Redesigning a minibinder against glutathione peroxidase

The target is glutathione peroxidase from Gammaproteobacteria: MYCAVFLMWFVTLTAWAAEPLLAHSYRPLAGQEPVDLQATYGGDVLLVVNTASKCGFTPQFEALEALHARYREQGFAVLGFPSGDFKEQEFDDEEAIREFCTLTYGVRFPMFEKVQVVGPQATGLYRDLLAATDAAPQWNFHKYLIGRDGRVLANWGSRTVPDDPEVVSAIERALREPR

The starting binder, 68 residues long: SNVELFRMIYYGMRYADQEVRRLRRDGGSRALRRADHFERIYDKLKELGKNTNPDPEELRRILAEIAQ

Structure prediction before any mutation:
Amino acid sequence: MYCAVFLMWFVTLTAWAAEPLLAHSYRPLAGQEPVDLQATYGGDVLLVVNTASKCGFTPQFEALEALHARYREQGFAVLGFPSGDFKEQEFDDEEAIREFCTLTYGVRFPMFEKVQVVGPQATGLYRDLLAATDAAPQWNFHKYLIGRDGRVLANWGSRTVPDDPEVVSAIERALREPR
Amino acid sequence: SNVELFRMIYYGMRYADQEVRRLRRDGGSRALRRADHFERIYDKLKELGKNTNPDPEELRRILAEIAQ
């Protein structure tokens, strides 16, 4: 009697949990149907990156694609979020963004709708990333590593290239965690 | 094309950053002054890369500083 009542009470308490970091939906770049990030990518290791098409860091797209391709079968994805927040270095037209990334750098990793990533109009995901790390993006190609459990494990500024040994080692450590 | 200029800017920045990290690990006043030289090259390339249409002549001048 008491064990059954205690278990039911304990279950109801654990059903109310803090909103996961990935409790956000975004349209695919130049797409219409929002993607629920938690439903789609929950349990994966994720590298979340704010991007821009007219920036001196755009060659990082190639290295980001290489990471995505290298680790995707182990439950890894790069998630790209175009933004004009830094010097307005992004196209307004999402189709133009998609064409540039695909044709110039061969990007196949998921790209999403253009968003704001800093300031009071920052999109919900980037507000939550700031809250979790006390680190907002400082420029284009800021990177957040999210573990399988949805915790932010690390972040790096634009200066840290995606194939930096520190980045690669952090991804591989995160991938060793069970789903 | 601007894509080629952005590739040159990016790999120049990458090289300069690697030299800064290497020289700061070495220590000593001469290595630290050399690291500061590469830090300035990195910053110039970063500023140039903020332009939608980077000036190719400015890029060549900055990259020439790598050999100095």

Every structure and every effect on binding described here comes from computational prediction, not from measurement.

1. Q: Is the binder replacement R7Q harmful or helpful? A: Very helpful, the prediction says. In the first helix, binder R7 forms a salt bridge with target E62 and rests against target Y105, whereas Q7 only grazes target P59 and Y105. Elsewhere, binder K46 now meets target F57, and the backbone of binder G49 hydrogen-bonds to target Q89. The shorter, neutral side chain may let the whole binder settle better, outweighing the lost salt bridge. This mutant becomes the reference, the best design so far, on which new mutants are built and against which they are judged.

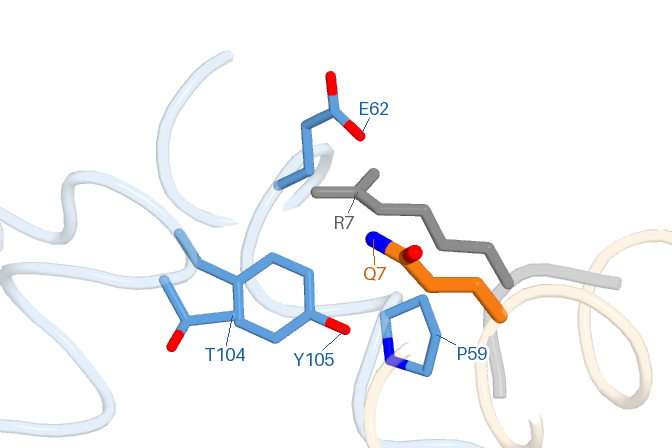
R7Q, with the old side chain in gray, the new one in orange, and target P59, E62, T104 and Y105 in blue. These views use one predicted model apiece and draw its polar contacts as dashes; a bond that most other predictions lack is treated as absent in the text.

2. Q: Does the mutant with Q7R and L23G hold on to the target more tightly? A: Seemingly not; its predicted grip loosens sharply. It restores the arginine and puts glycine at binder L23, a first-helix residue with no lasting target contact. The mutant cannot be placed reliably on the target. Undoing a helpful replacement probably costs something, but this pair alone cannot show what L23G adds. Neither replacement is kept.

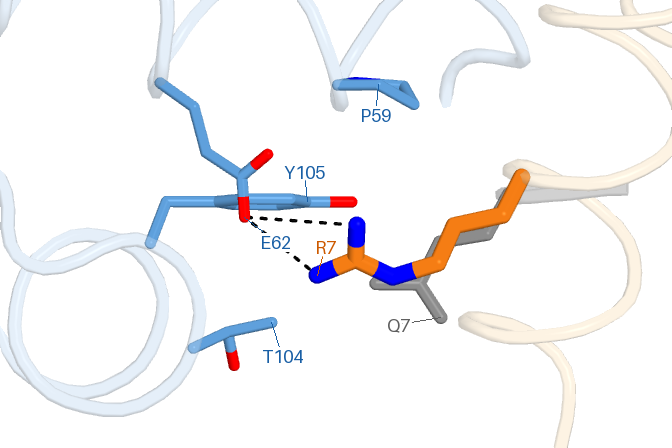
Q7R beside target P59, E62, T104 and Y105.

3. Q: Claim: the F6N mutant is a better binder than the reference. Agree or disagree? A: Disagree; it is predicted to bind far worse. Binder F6, in the first helix, lies against the target loop at K54, C55 and G56. With N6, no dependable arrangement of the complex emerges. In this sequence context, the small polar amide apparently cannot make up for the broad surface of the ring. The reference is unchanged.

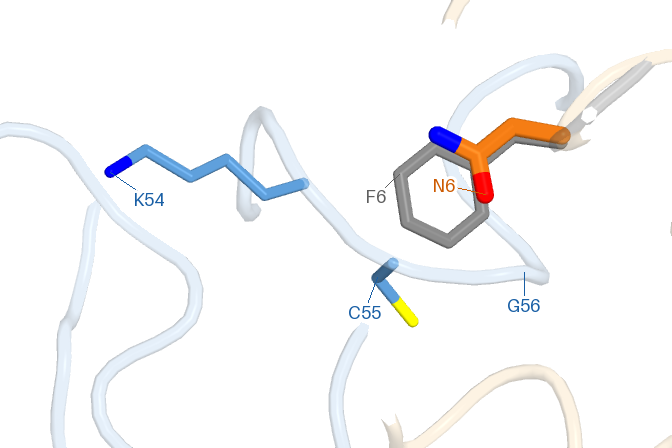
F6N laid onto the reference pose, with target K54, C55 and G56.

4. Q: Does L5A harm or help? A: It does great harm to predicted binding. Binder L5, in the first helix, has no consistent contact with the target, yet A5 leaves the binder's placement uncertain. Interface contacts do not explain this. Leucine might support the binder's own fold in a way that the smaller alanine cannot. L5 stays.

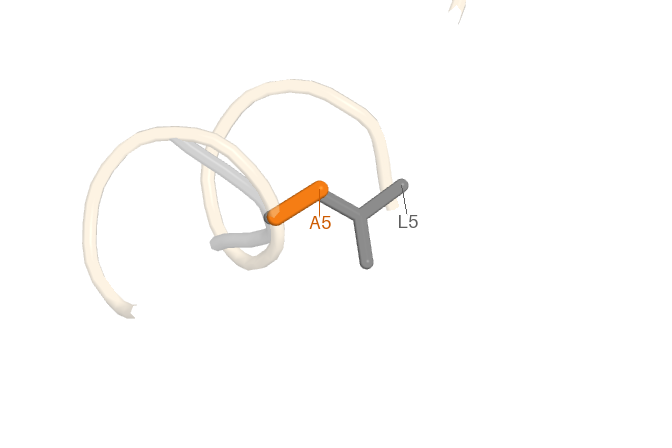
L5A laid onto the reference pose, with no target residue near enough to draw.

5. Q: Does L23G on its own tighten the binder's hold? A: Seemingly not; the computed hold is much weaker. Although binder L23 has no stable target partner to lose, G23 is enough to leave the complex poorly defined, even with binder Q7 in place. Glycine makes a helix more flexible and offers no side chain to bury, so the damage may come through the binder's fold. The replacement is dropped.

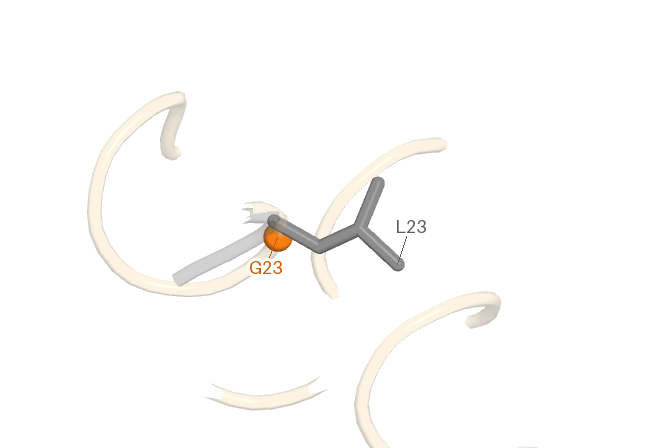
L23G superimposed on the reference pose, with no target residue close enough to show.

6. Q: Claim: T52Q improves on the reference. Agree or disagree? A: Disagree; modelled binding is far worse. Binder T52 sits in the loop after the second helix and leans on target K54. With Q52, the binder finds no convincing position. Both side chains are polar, so the compact, branched shape of threonine may be what suits this spot. T52 is retained.

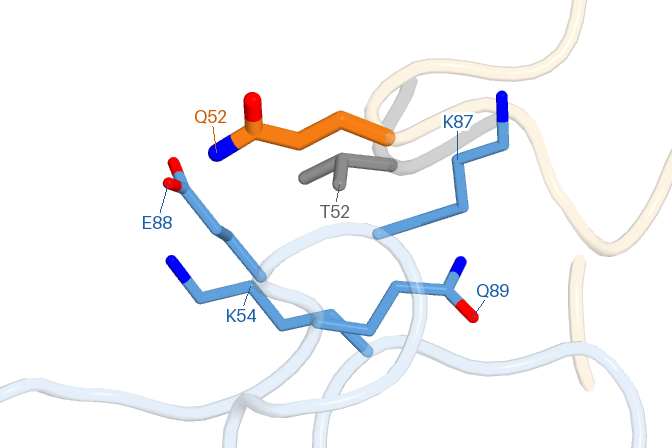
T52Q laid onto the reference pose, near target K54, K87, E88 and Q89.

7. Q: Is M13I harmful or helpful? A: Very harmful, according to the prediction. Binder M13, in the first helix, rests against the ring of target F57, while the I13 mutant has no trustworthy placement. Isoleucine is also hydrophobic, but it branches close to the backbone and probably cannot follow the ring as the longer, flexible methionine does. The reference keeps M13.

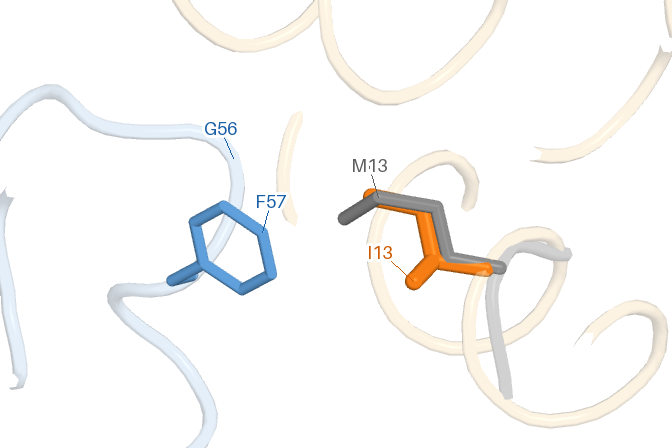
M13I superimposed on the reference pose, with target G56 and F57.

8. Q: Does the K50Y mutant grip the target more firmly? A: Seemingly not; its modelled grip loosens. Binder K50, in the second helix, lies against target W139 and hydrogen-bonds through its backbone to target Q89. Y50 preserves both interactions, but binder K46 loses contact with target F57. The rigid ring may nudge the helix, so that the cost appears a turn away from the replacement. K50 stays.

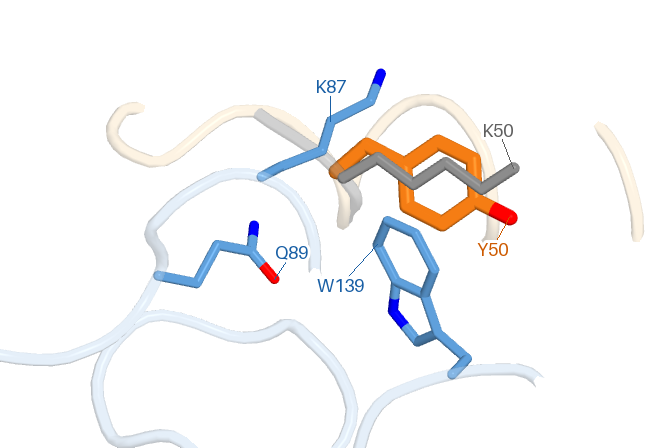
K50Y beside target K87, Q89 and W139.

9. Q: Claim: the R14E mutant binds better than the reference. Agree or disagree? A: Disagree; it is expected to bind worse. Binder R14, in the first helix, contacts target V161 and forms a salt bridge with target D163. The mutant adopts a different pose, in which E14 pairs with target R98 and touches target P110. A negative charge facing D163 would plausibly disfavor the original arrangement, and the new salt bridge does not appear to compensate. R14 is kept.

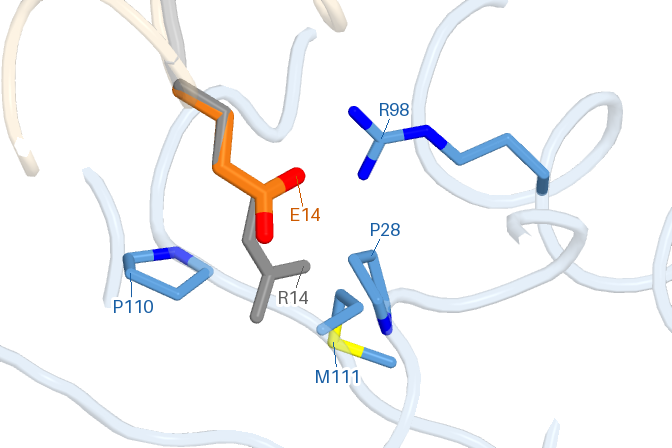
R14E with the old binder laid onto the new pose, showing target P28, R98, P110 and M111.

10. Q: Are F6N and K46E together harmful or helpful? A: Helpful, the prediction suggests. Binder N6 gives up the ring's contact with target K54, but hydrogen-bonds to the backbone of target C55 and meets target G56 and P59. In the second helix, binder position 46 trades contact with target F57 for a salt bridge with target R159. That arginine also gains a salt bridge with binder D43 and a backbone hydrogen bond with binder Y42, while parting from binder D17 and E39. Target Q89 bonds to binder T52 in place of binder G49. Since F6N alone fares so badly, K46E appears to rescue it, perhaps by easing positive charge near R159; K46E alone is untested. The double mutant becomes the reference.

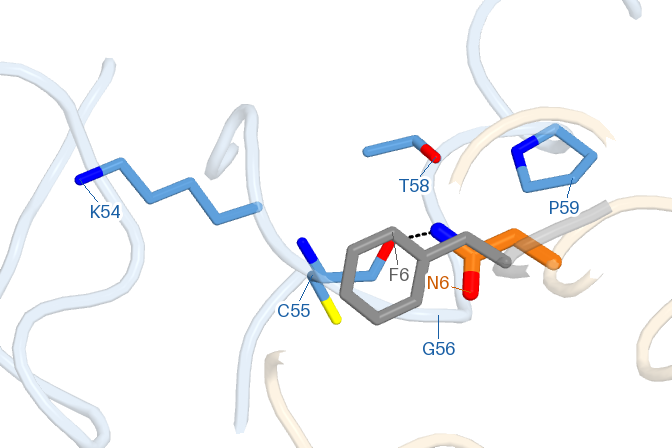
F6N beside target K54, C55, G56, T58 and P59.

11. Q: Does the N6M mutant hold on more tightly? A: Seemingly not; its predicted grip stays similar. Binder M6 lies against target C55 and G56 without asparagine's hydrogen bond. Binder Y10 gains contact with target F57, and target R159 pairs again with binder D17 and E39, losing its bonds to binder Y42 and D43 and its packing against binder E46. The gains and losses may roughly cancel. The reference keeps N6.

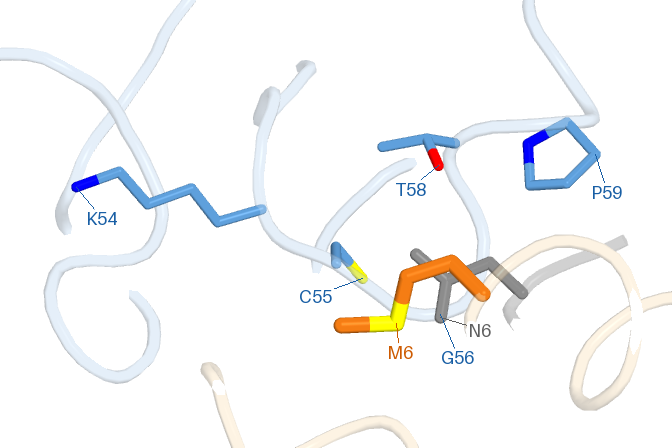
N6M with target K54, C55, G56, T58 and P59.

12. Q: Claim: G49Y makes a better binder than the reference. Agree or disagree? A: Disagree; computed binding is far worse. Binder G49, in the second helix, comes close enough to target G56 for their backbones to hydrogen-bond. With Y49, the complex has no well-supported arrangement. A bulky ring probably obstructs the close approach that glycine allows. G49 stays.

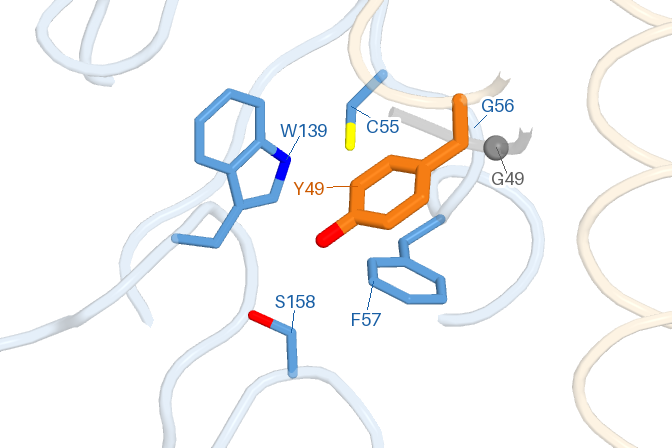
G49Y among target C55, G56, F57, W139 and S158.

13. Q: Is combining G49N with T52Q harmful or helpful? A: Harmful, going by the prediction. Binder N49 touches target G56 and F57 and hydrogen-bonds to the G56 backbone, replacing glycine's backbone-to-backbone link. Binder Q52 still meets target Q89 but lacks threonine's hydrogen bond. Binder N6 loses its bond to target C55, and binder Y42 and D43 lose theirs to target R159, although binder D17 regains that arginine and binder Y10 reaches target F57. The larger side chains may disturb a close fit, but the blame cannot be divided here. Both replacements are discarded.

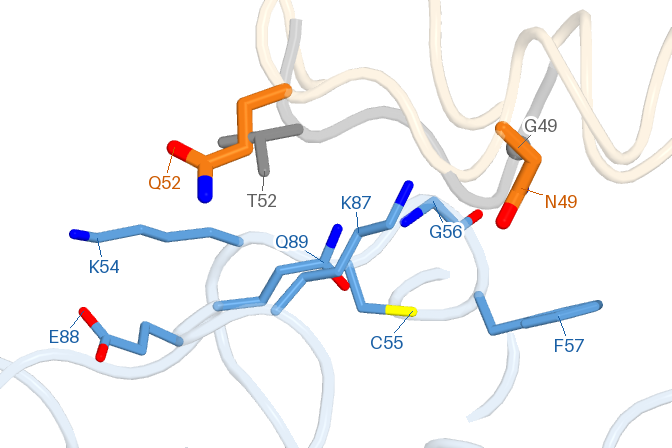
G49N and T52Q with target K54, C55, G56, F57, K87, E88 and Q89.

14. Q: Does D43Q give the binder a tighter hold? A: Seemingly yes; the predicted hold is far tighter. Binder D43, in the second helix, forms a salt bridge with target R159, whereas Q43 merely brushes it. R159 also lets go of binder E46 and loses its hydrogen bond with binder Y42, pairing instead with binder D17 and E39. Binder Y10 gains contact with target F57. Removing a competing negative charge may steer the arginine toward better-placed partners. N6M produces a similar rearrangement without a gain, however, so these contacts are only part of the explanation. This mutant becomes the reference.

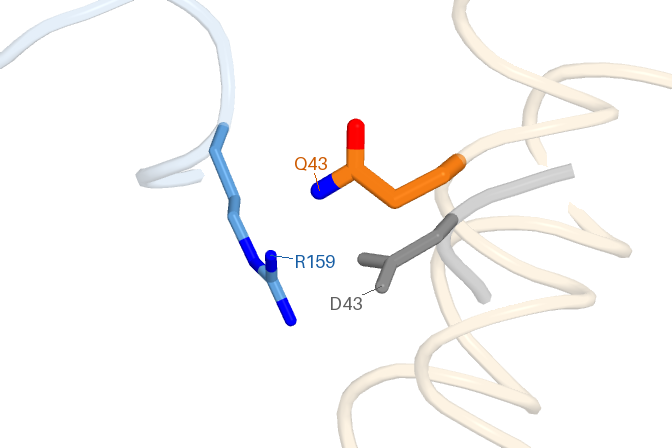
D43Q beside target R159.

15. Q: Claim: the N6H mutant outperforms the reference. Agree or disagree? A: Disagree; predicted binding is about equal. Binder H6 exchanges asparagine's hydrogen bond to target C55 for packing along target K54, C55 and G56. Binder Q7 gains a hydrogen bond to target Y105, while binder V3 loses touch with target T104. As with methionine, packing seems able to stand in for the polar bond. N6 remains.

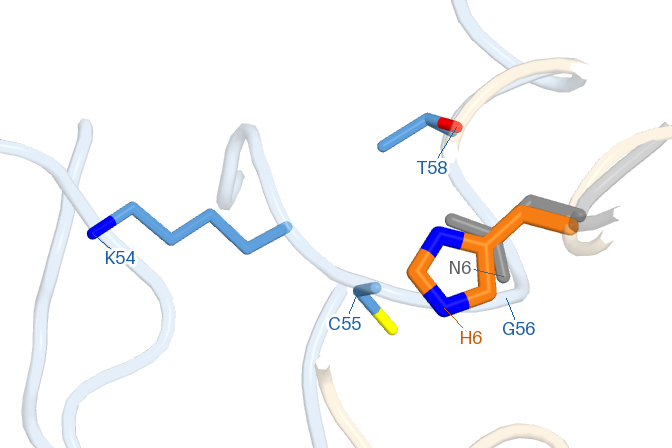
N6H with target K54, C55, G56 and T58.

16. Q: Is N51R harmful or helpful? A: Neither, as far as the prediction shows. Binder N51, in the loop after the second helix, only skims target K54 and Q89, and R51 does the same. The added length and charge apparently find no firm partner. The reference is unchanged.

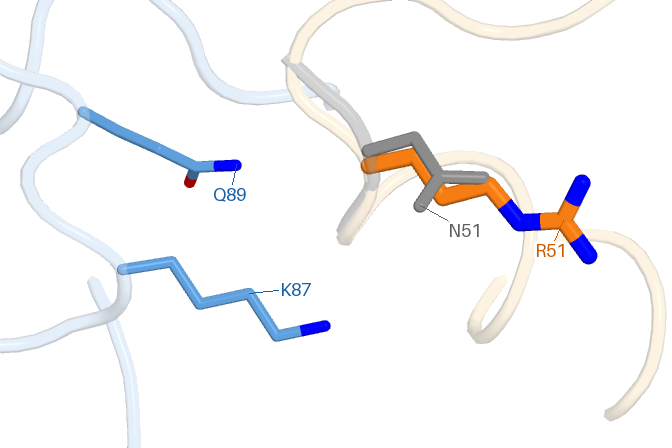
N51R near target K87 and Q89.

The best design overall carries F6N, R7Q, D43Q and K46E, and is predicted to bind far better than the starting binder, with a confidently modelled interface.

Its sequence is: SNVELNQMIYYGMRYADQEVRRLRRDGGSRALRRADHFERIYQKLEELGKNTNPDPEELRRILAEIAQ

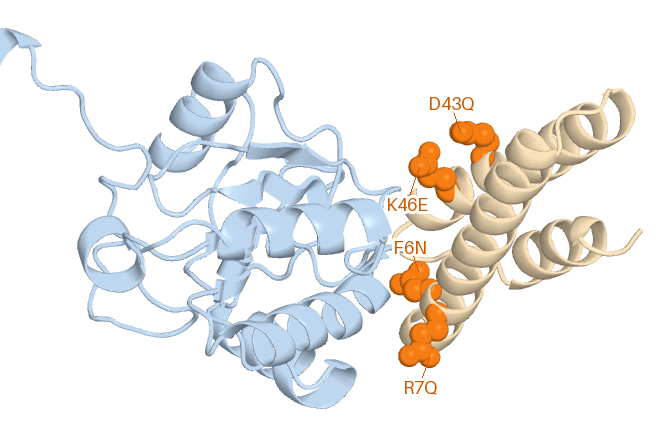
The whole final complex, with the target in pale blue, the binder in pale orange, and the side chains that differ from the start as orange spheres.

Against this target, the predictions favor a hydrophobic center bordered by matched charges. At the center, the binder's aromatic Y10 covers target F57, P59, Q60 and V161, while binder M13 and E46 also lie against F57. Around it, positive binder R14 and R21 pair with target D163 and D164, and negative binder D17 and E39 pair with target R159, which rests against binder Y42. Along the target's loops, the favored binder residues are a tiny G49 against target G56, a flexible K50 at target Q89 and W139, and a compact, polar T52 at target K54 and Q89. Binder V3 adds a small hydrophobic contact with target T104.

The predictions also favor neutral glutamine at binder positions 7 and 43, even at the price of a salt bridge. With glutamate at binder position 46, position 6 accepts asparagine, methionine or histidine, and position 51 accepts asparagine or arginine. They disfavor asparagine at binder position 6 while lysine remains at 46, isoleucine at 13, a negative charge at 14, tyrosine at 49 or 50, and glutamine at 52. They also argue against trimming binder L5 or L23, even though neither has a steady contact with the target.